Tuning a minibinder against a TrkA family potassium uptake protein

This site on a bacterial TrkA family potassium uptake protein posed a problem of mixed chemistry. Its helices and loops set nonpolar side chains among both acids and arginines, so a binder had to cover greasy surface while accommodating charges of either sign.

Target sequence: MSAASASSRWRRSSRCRRAIPPSAIQRRNRLSAEKAKPAPPVMVIGLGRFGSAVARSLTRVGHEVLGVDQDMAVVQSLSEELTHVVQADTTNPIALKKLGAGDMEHAVVGIGSDIEASVLTVVALADAGCRDIWAKAVNANHGRILERVGATHVVFPEAEMGERVAHMVTGKMIDFIQFDDDFAIVKTRVPRFMAGKTLLQTDVRKAHGVTIVGVKRPREPFIHAIPDTVVYLSDLLIVSGATDAVERFAALT

Starting binder: MSLEEKIAAYRASGGELPYDLLLELLKSGSPEARAALREFIENPDEDYDDIEAFIEAVEEFRRAR

A model of the two together, with the target as the first chain:
């Protein structure tokens, strides 16, 4: 969870410039000199598997969380784990306003199976004045609707995890992170052709279109890769490049 | 026709859901109306942009609230 994504708090008009723009670096530096700032509160609506996981993770890192679900059994099951958990029909804008949605900068809508309820909840949050609305979508059409009615971020947890698992299930990639623009960073084993050679000697950037960012030796800390770094079959590599190039490189291991 | 009868007719026909019925379903908010909306969103007609029609109905409903 990144403070850089919380820009809505300081943007009341796109044409107005703030006298001192907030920066994550300045806030972090000041926190080291003073008491840590409390993490902003987050409303999490729909406490199924996705929503409850988000709520628990936010709580673990120090956010105050208001969890909301229409099912009292779900509310009761989470009452000792979250700061506040309440039962409400969040498609009702009056109910959302009573819960303080207009004073919440951040909301997460984890409603999945009831697509209509998901959409109406986002409408009600946006109309209440919540500016940073994250919503789970179960398919492309759901996501399209959510964006059009006021969601600022739409996530597809099952599709995203499925893609990550697919890259790892072959045993060639140990970890995989993909960025927009089809760029990936992965952890792999060392291909045999590189064993015992410096990274300069292997010239993998030219030959394979990837960059070796780091090397992890057994029982040693991770190190940054430099041209003189020698790699052995027992090492792990951190590799970056276009997703297809990284996939082709990993297949050599 | 009652709202329940309109929903039954839509389901029996297997046809497209009329725009005015979309608005009526949104205004009702009943469990049966919500289920019908969910069915519509999950089974869009590829020849008509049912998702855009639903978005338009939501925006009209939103303005009326």

All structures and outcomes here were computed, and no affinity was measured. Residues numbered up to 65 belong to the binder, and all higher numbers to the target. Each trial mutated the baseline, the best design so far.

Trial 1. Lysine went in place of Arg34 in helix 3, aspartate in place of loop residue Asn43, and methionine in place of Glu59 in helix 4. Arg34 had hydrogen-bonded to Thr91 and packed against Glu116; the others had made little contact. The variant showed far poorer predicted binding. Lys34 paired with Asp114, but the binder shifted and the salt bridges of Arg38 and Asp49 broke, which may explain the drop.

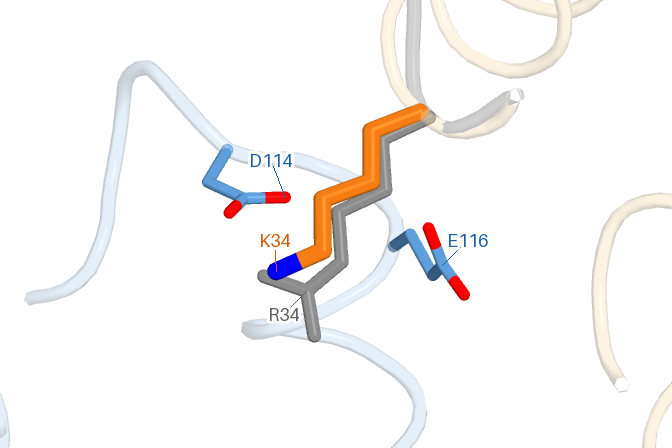
Lysine in place of Arg34 near Asp114 and Glu116, with the old binder laid onto the new pose (old side chain gray, new orange, target blue). Here and below, any dashes link polar atoms that lie close in one sampled model; only those that persist from model to model count as bonds in the text.

Trial 2. Histidine replaced Arg34, methionine replaced Arg38, and leucine replaced Phe54. Arg34 had met Thr91 and Glu116, Arg38 had paired with Asp114, and Phe54 had rested on Ile145. The target was predicted to be engaged far worse than by the baseline. No reliable pose emerged; removing two positive charges beside the target's acids was a plausible cause.

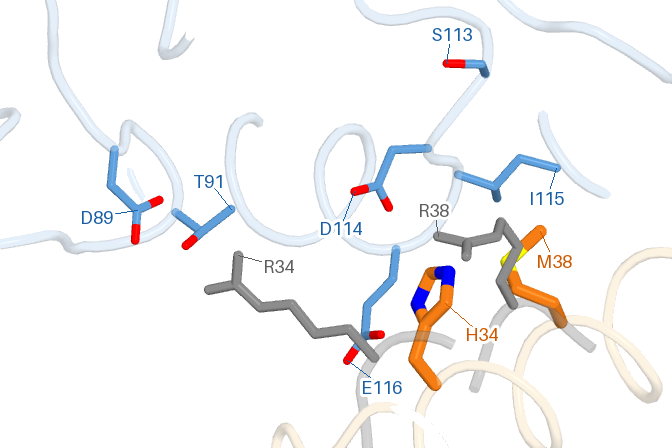
Histidine at 34 and methionine at 38, with target Thr91, Asp114 and Glu116.

Trial 3. Leucine took the place of Glu42, which had lain against Ile115, and methionine that of Glu59, which had grazed Arg148 and Val149. The pair improved predicted affinity and was carried forward. Leu42 still lay on Ile115, probably a better neighbor for a hydrocarbon than for an acid, while Met59 stayed peripheral. Ile41 gained packing on His142 and Ile145, although Asp49 lost its salt bridge.

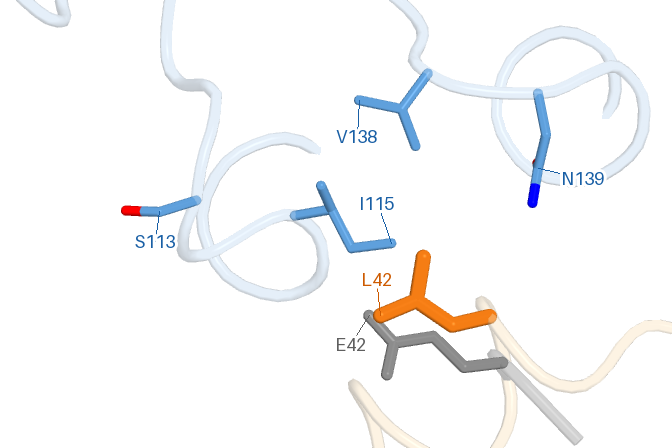
Leucine in place of Glu42, with target Ile115, Val138 and Asn139.

Trial 4. Methionine went in place of Phe40, threonine in place of Glu46, and aspartate in place of Tyr48. Phe40 had lacked steady contact, Glu46 had brushed Asn141, and Tyr48 in helix 4 had met Arg144 through packing and a backbone hydrogen bond. The variant performed better in the prediction and became the baseline. Asp48 formed a salt bridge with Arg144, likely restoring the pairing Asp49 had lost, though its effect was not isolated.

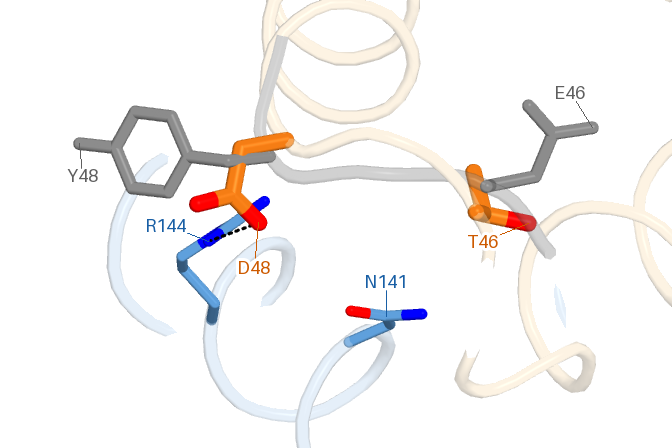
Aspartate at 48 and threonine at 46, with target Asn141 and Arg144.

Trial 5. Tyrosine replaced Ile41, which had nestled among Ile115, Asn141, His142 and Ile145, and phenylalanine replaced Ile51, which had touched Asn141, Arg144 and Ile145. The modelled complex appeared far less stable. The binder could not be placed with confidence, perhaps because these snug positions had no room for rings.

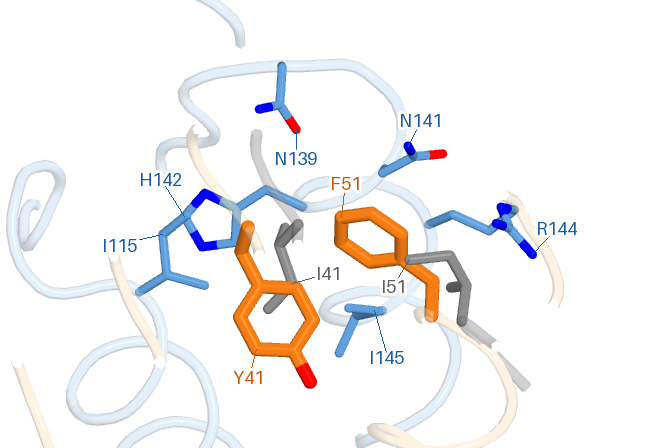
Tyrosine at 41 and phenylalanine at 51, with target Ile115, Asn141 and Ile145.

Trial 6. Alanines replaced Gly29 and Leu37, both at the fringe of Glu116, and glutamine replaced Arg34, by then paired with Asp114. The mutations appeared highly detrimental to predicted binding. The docking was uncertain, but neutral glutamine could not have kept that salt bridge.

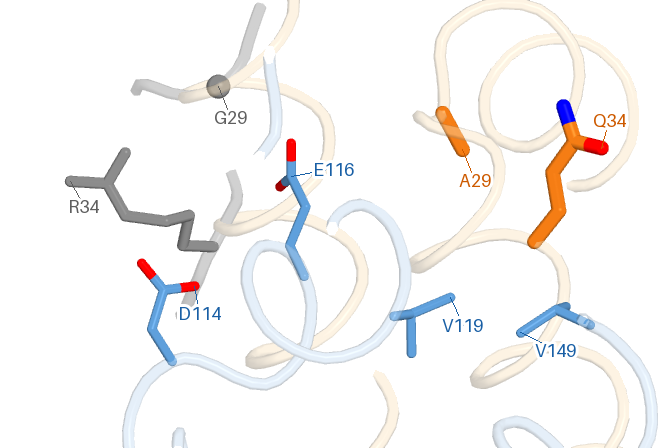
Glutamine at 34 and alanine at 29, laid onto the earlier pose near Asp114 and Glu116.

Trial 7. Proline went in place of Glu16 and alanine in place of Glu32, neither in steady contact, with lysine in place of Arg34, which had paired with Asp114 and leaned on Glu116. The variant showed better predicted binding and became the baseline. Lys34 bridged both acids, while the other two stayed off the target. Lysine had also appeared in trial 1, so any benefit probably depended on the surrounding residues.

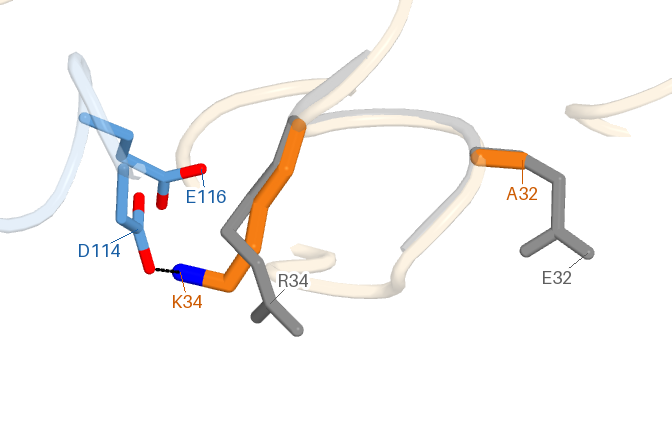
Lysine at 34 and alanine at 32, with target Asp114 and Glu116.

Trial 8. Phenylalanine replaced Leu37, isoleucine replaced Pro44, and tyrosine replaced Phe54. Leu37 had packed against Glu116, Pro44 had skimmed Asn141, and Phe54 had covered Val119 and Ile145. The target was engaged far worse in the model. No trustworthy arrangement was found; crowding at 37 or a hydroxyl on nonpolar surface could have been responsible.

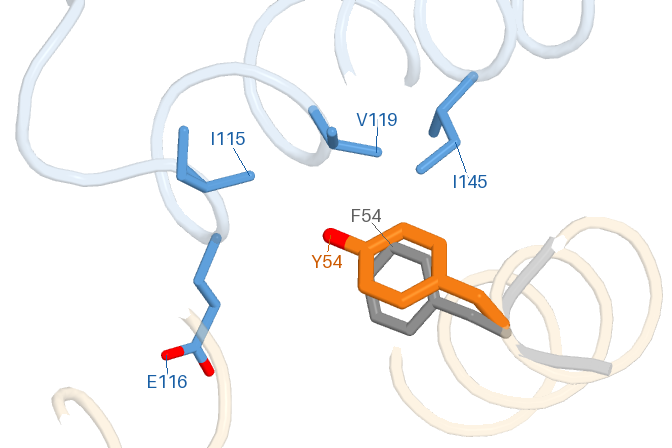
Tyrosine in place of Phe54, with target Val119 and Ile145.

Trial 9. Glutamate took the place of Arg38, which had touched Ser113 and Ile115, and arginine that of Leu42, which had settled on Val138. This left predicted affinity about as it was, and the baseline stood. Both new side chains packed on Ile115, while Lys34 lost its bridge to Glu116. The swap preserved net charge, which may explain the tolerance.

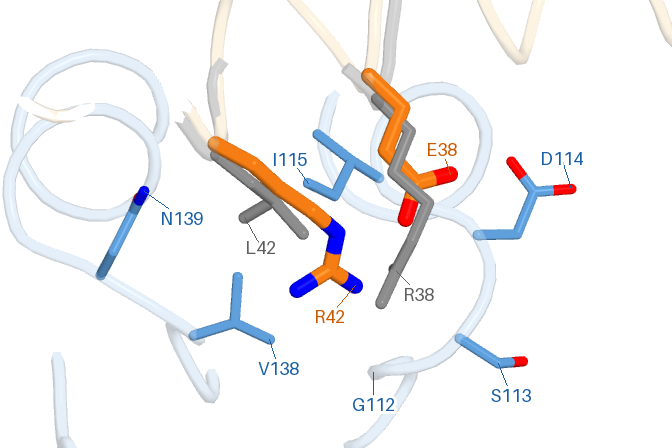
Arginine at 42 and glutamate at 38, with target Ser113, Ile115 and Val138.

Trial 10. Isoleucine replaced Leu26 in helix 2, aspartate replaced Lys34, and leucine replaced Phe61. Leu26 had touched Glu116, Lys34 had bridged Asp114 and Glu116, and Phe61 had covered Leu120. The variant was predicted to perform worse. Asp34 faced two like charges, a likely penalty, and Leu61 lost contact, although Ile26 reached Leu120.

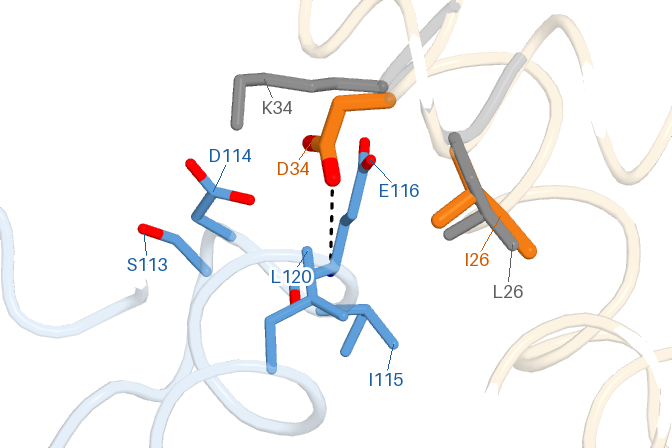
Aspartate at 34 and isoleucine at 26, with target Asp114, Glu116 and Leu120.

Trial 11. Histidine went in place of Leu26, leucine in place of Arg38, and aspartate in place of Glu52. These had contacted Glu116, Ser113 with Ile115, and Arg148, respectively. The computed complex appeared much less stable. His26 hydrogen-bonded to Glu116 and Asp52 kept the salt bridge, but Leu38 retained only Ile115. Lys34 also lost Glu116 and Leu42 lost Val138 and Asn139, suggesting that helix 3 sat less well.

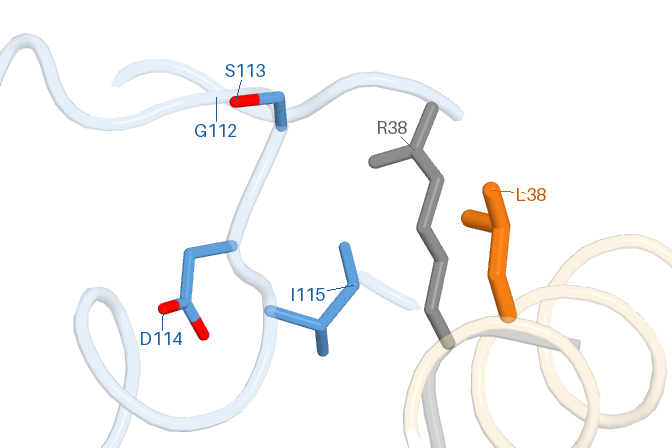
Leucine in place of Arg38, with target Ser113, Asp114 and Ile115.

Trial 12. Proline replaced Gly29 at the edge of Glu116, arginine replaced the doubly paired Lys34, and tyrosine replaced Asp48, the partner of Arg144. The set appeared strongly detrimental to modelled binding. Arg34 bridged only Asp114, and Tyr48 merely packed on Arg144. Two salt bridges were thus gone, and proline may also have strained the loop.

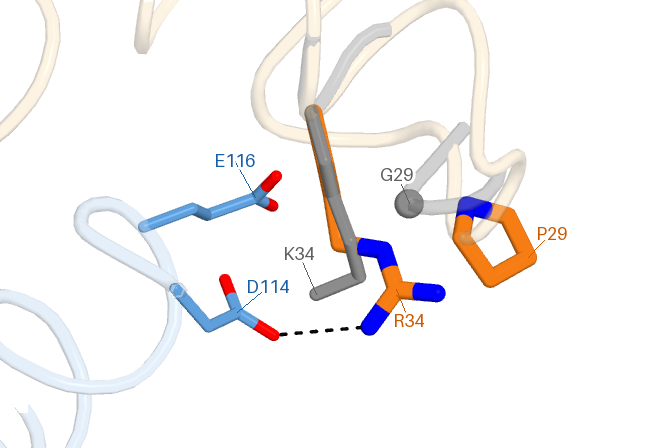
Arginine at 34 and proline at 29, with target Asp114 and Glu116.

Trial 13. Tyrosine replaced Asp48 and proline replaced Glu52, the acids paired with Arg144 and Arg148. The variant showed far poorer predicted binding. Its position on the target was unresolved. Both charges had been removed, and proline, lacking a backbone amide hydrogen, probably disrupted helix 4.

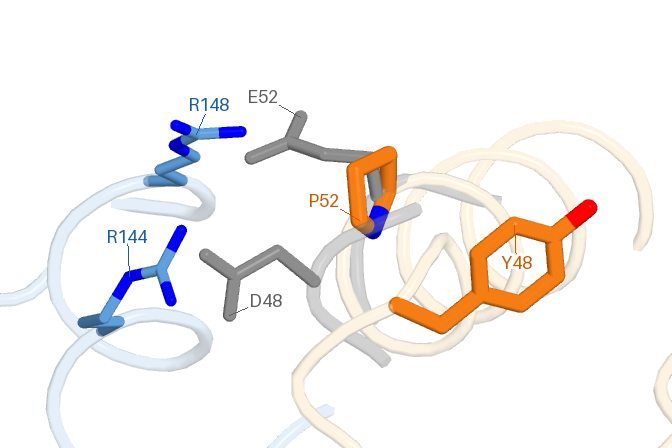
Tyrosine at 48 and proline at 52, with target Arg144 and Arg148.

Trial 14. Aspartate went in place of Leu26, isoleucine in place of Glu52, and glutamine in place of Arg62. Leu26 had adjoined Glu116, while Glu52 and Arg62 had paired with Arg148 and Asp127. Predicted engagement was far worse than the baseline's. No dependable pose resulted, plausibly because two charge pairs were removed and an acid was set beside Glu116.

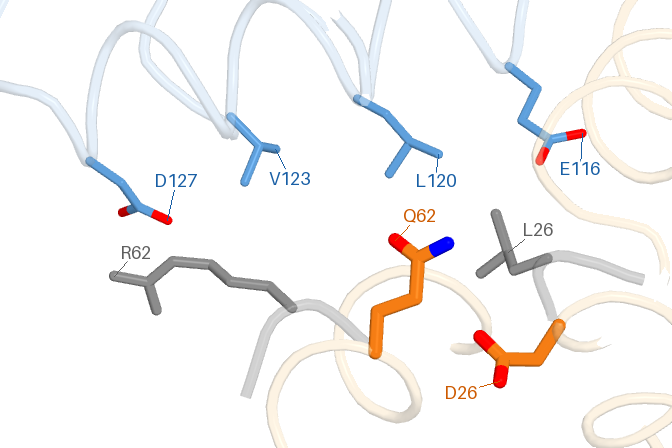
Glutamine at 62 and aspartate at 26, laid onto the earlier pose near Glu116, Val123 and Asp127.

Trial 15. Arginine replaced Glu52, glutamine replaced Ile55, and tyrosine replaced Arg65. Glu52 had paired with Arg148, Ile55 had packed on Ile145 and Arg148, and Arg65 had hydrogen-bonded to the Thr91 backbone. This greatly weakened predicted affinity. The model offered no firm placement; Arg52 would likely have repelled Arg148, and polar glutamine would have suited Ile145 poorly.

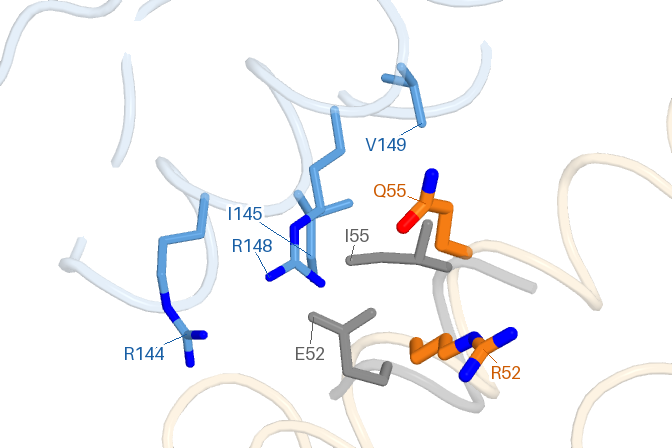
Glutamine at 55 and arginine at 52, with target Ile145 and Arg148.

Trial 16. Arginine replaced Lys34, the partner of Asp114 and Glu116, while leucine replaced Ile51 and valine replaced Ile55, both on Ile145. The variant performed worse in the prediction. Val55 kept its contacts, but Arg34 bridged only Asp114, Leu51 lost Arg144, and Leu42 came off Val138. Even conservative changes seemed to loosen the fit.

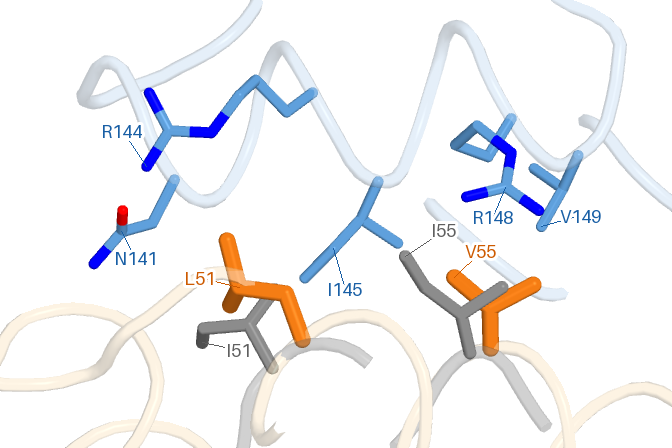
Leucine at 51 and valine at 55, with target Arg144, Ile145 and Arg148.

Trial 17. Histidine went in place of Arg38, glutamine in place of Ile51, and leucine in place of Arg65. Arg38 and Arg65 had hydrogen-bonded to the backbone of Ser113 and Thr91, and Ile51 had packed on Asn141, Arg144 and Ile145. The modelled complex appeared far less stable. His38 and Gln51 found new hydrogen bonds, but these apparently could not offset the loss of Asp48's salt bridge and the Thr91 bond.

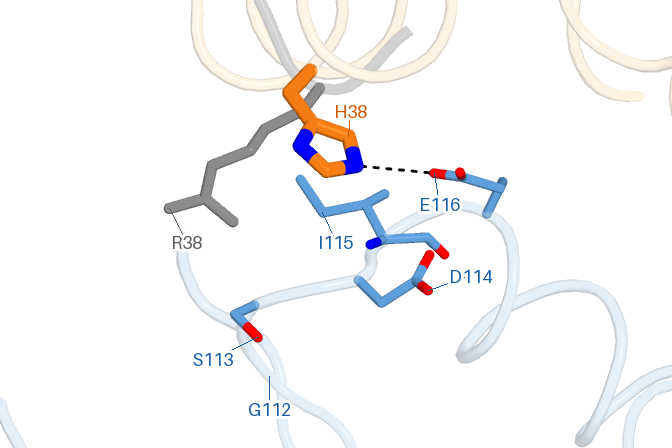
Histidine in place of Arg38, with target Asp114, Ile115 and Glu116.

The best design came from trial 7 and included the mutations of trials 3 and 4. It was predicted to bind far better than the start, with a confidently modelled interface.

Final binder: MSLEEKIAAYRASGGPLPYDLLLELLKSGSPAAKAALREMILNPDTDDDDIEAFIEAVMEFRRAR

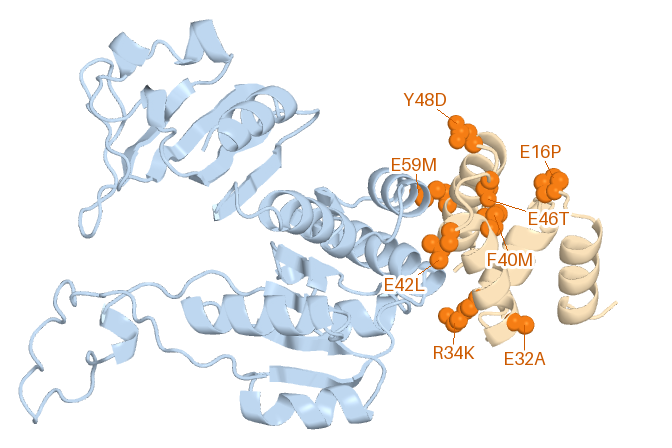
The final complex, target pale blue and binder pale orange, with side chains that differ from the start as orange spheres.

The predictions favored a nonpolar center flanked by matched charges. In the center, isoleucines at binder positions 41, 51 and 55 and phenylalanine at 54 gathered around the target's Ile145, with Val58 on Val119 and Phe61 on Leu120. Around them, the preferred design offered lysine at 34 to Asp114 and Glu116, acids at 48 and 52 to Arg144 and Arg148, and arginine at 62 to Asp127. Positions 38 and 42 tolerated a joint change.

Because mutations came in groups, the warnings were inferences. The predictions disfavored a neutral or acidic residue at 34, loss of the acids on helix 4, proline within that helix, and bulkier or more polar side chains in the nonpolar center.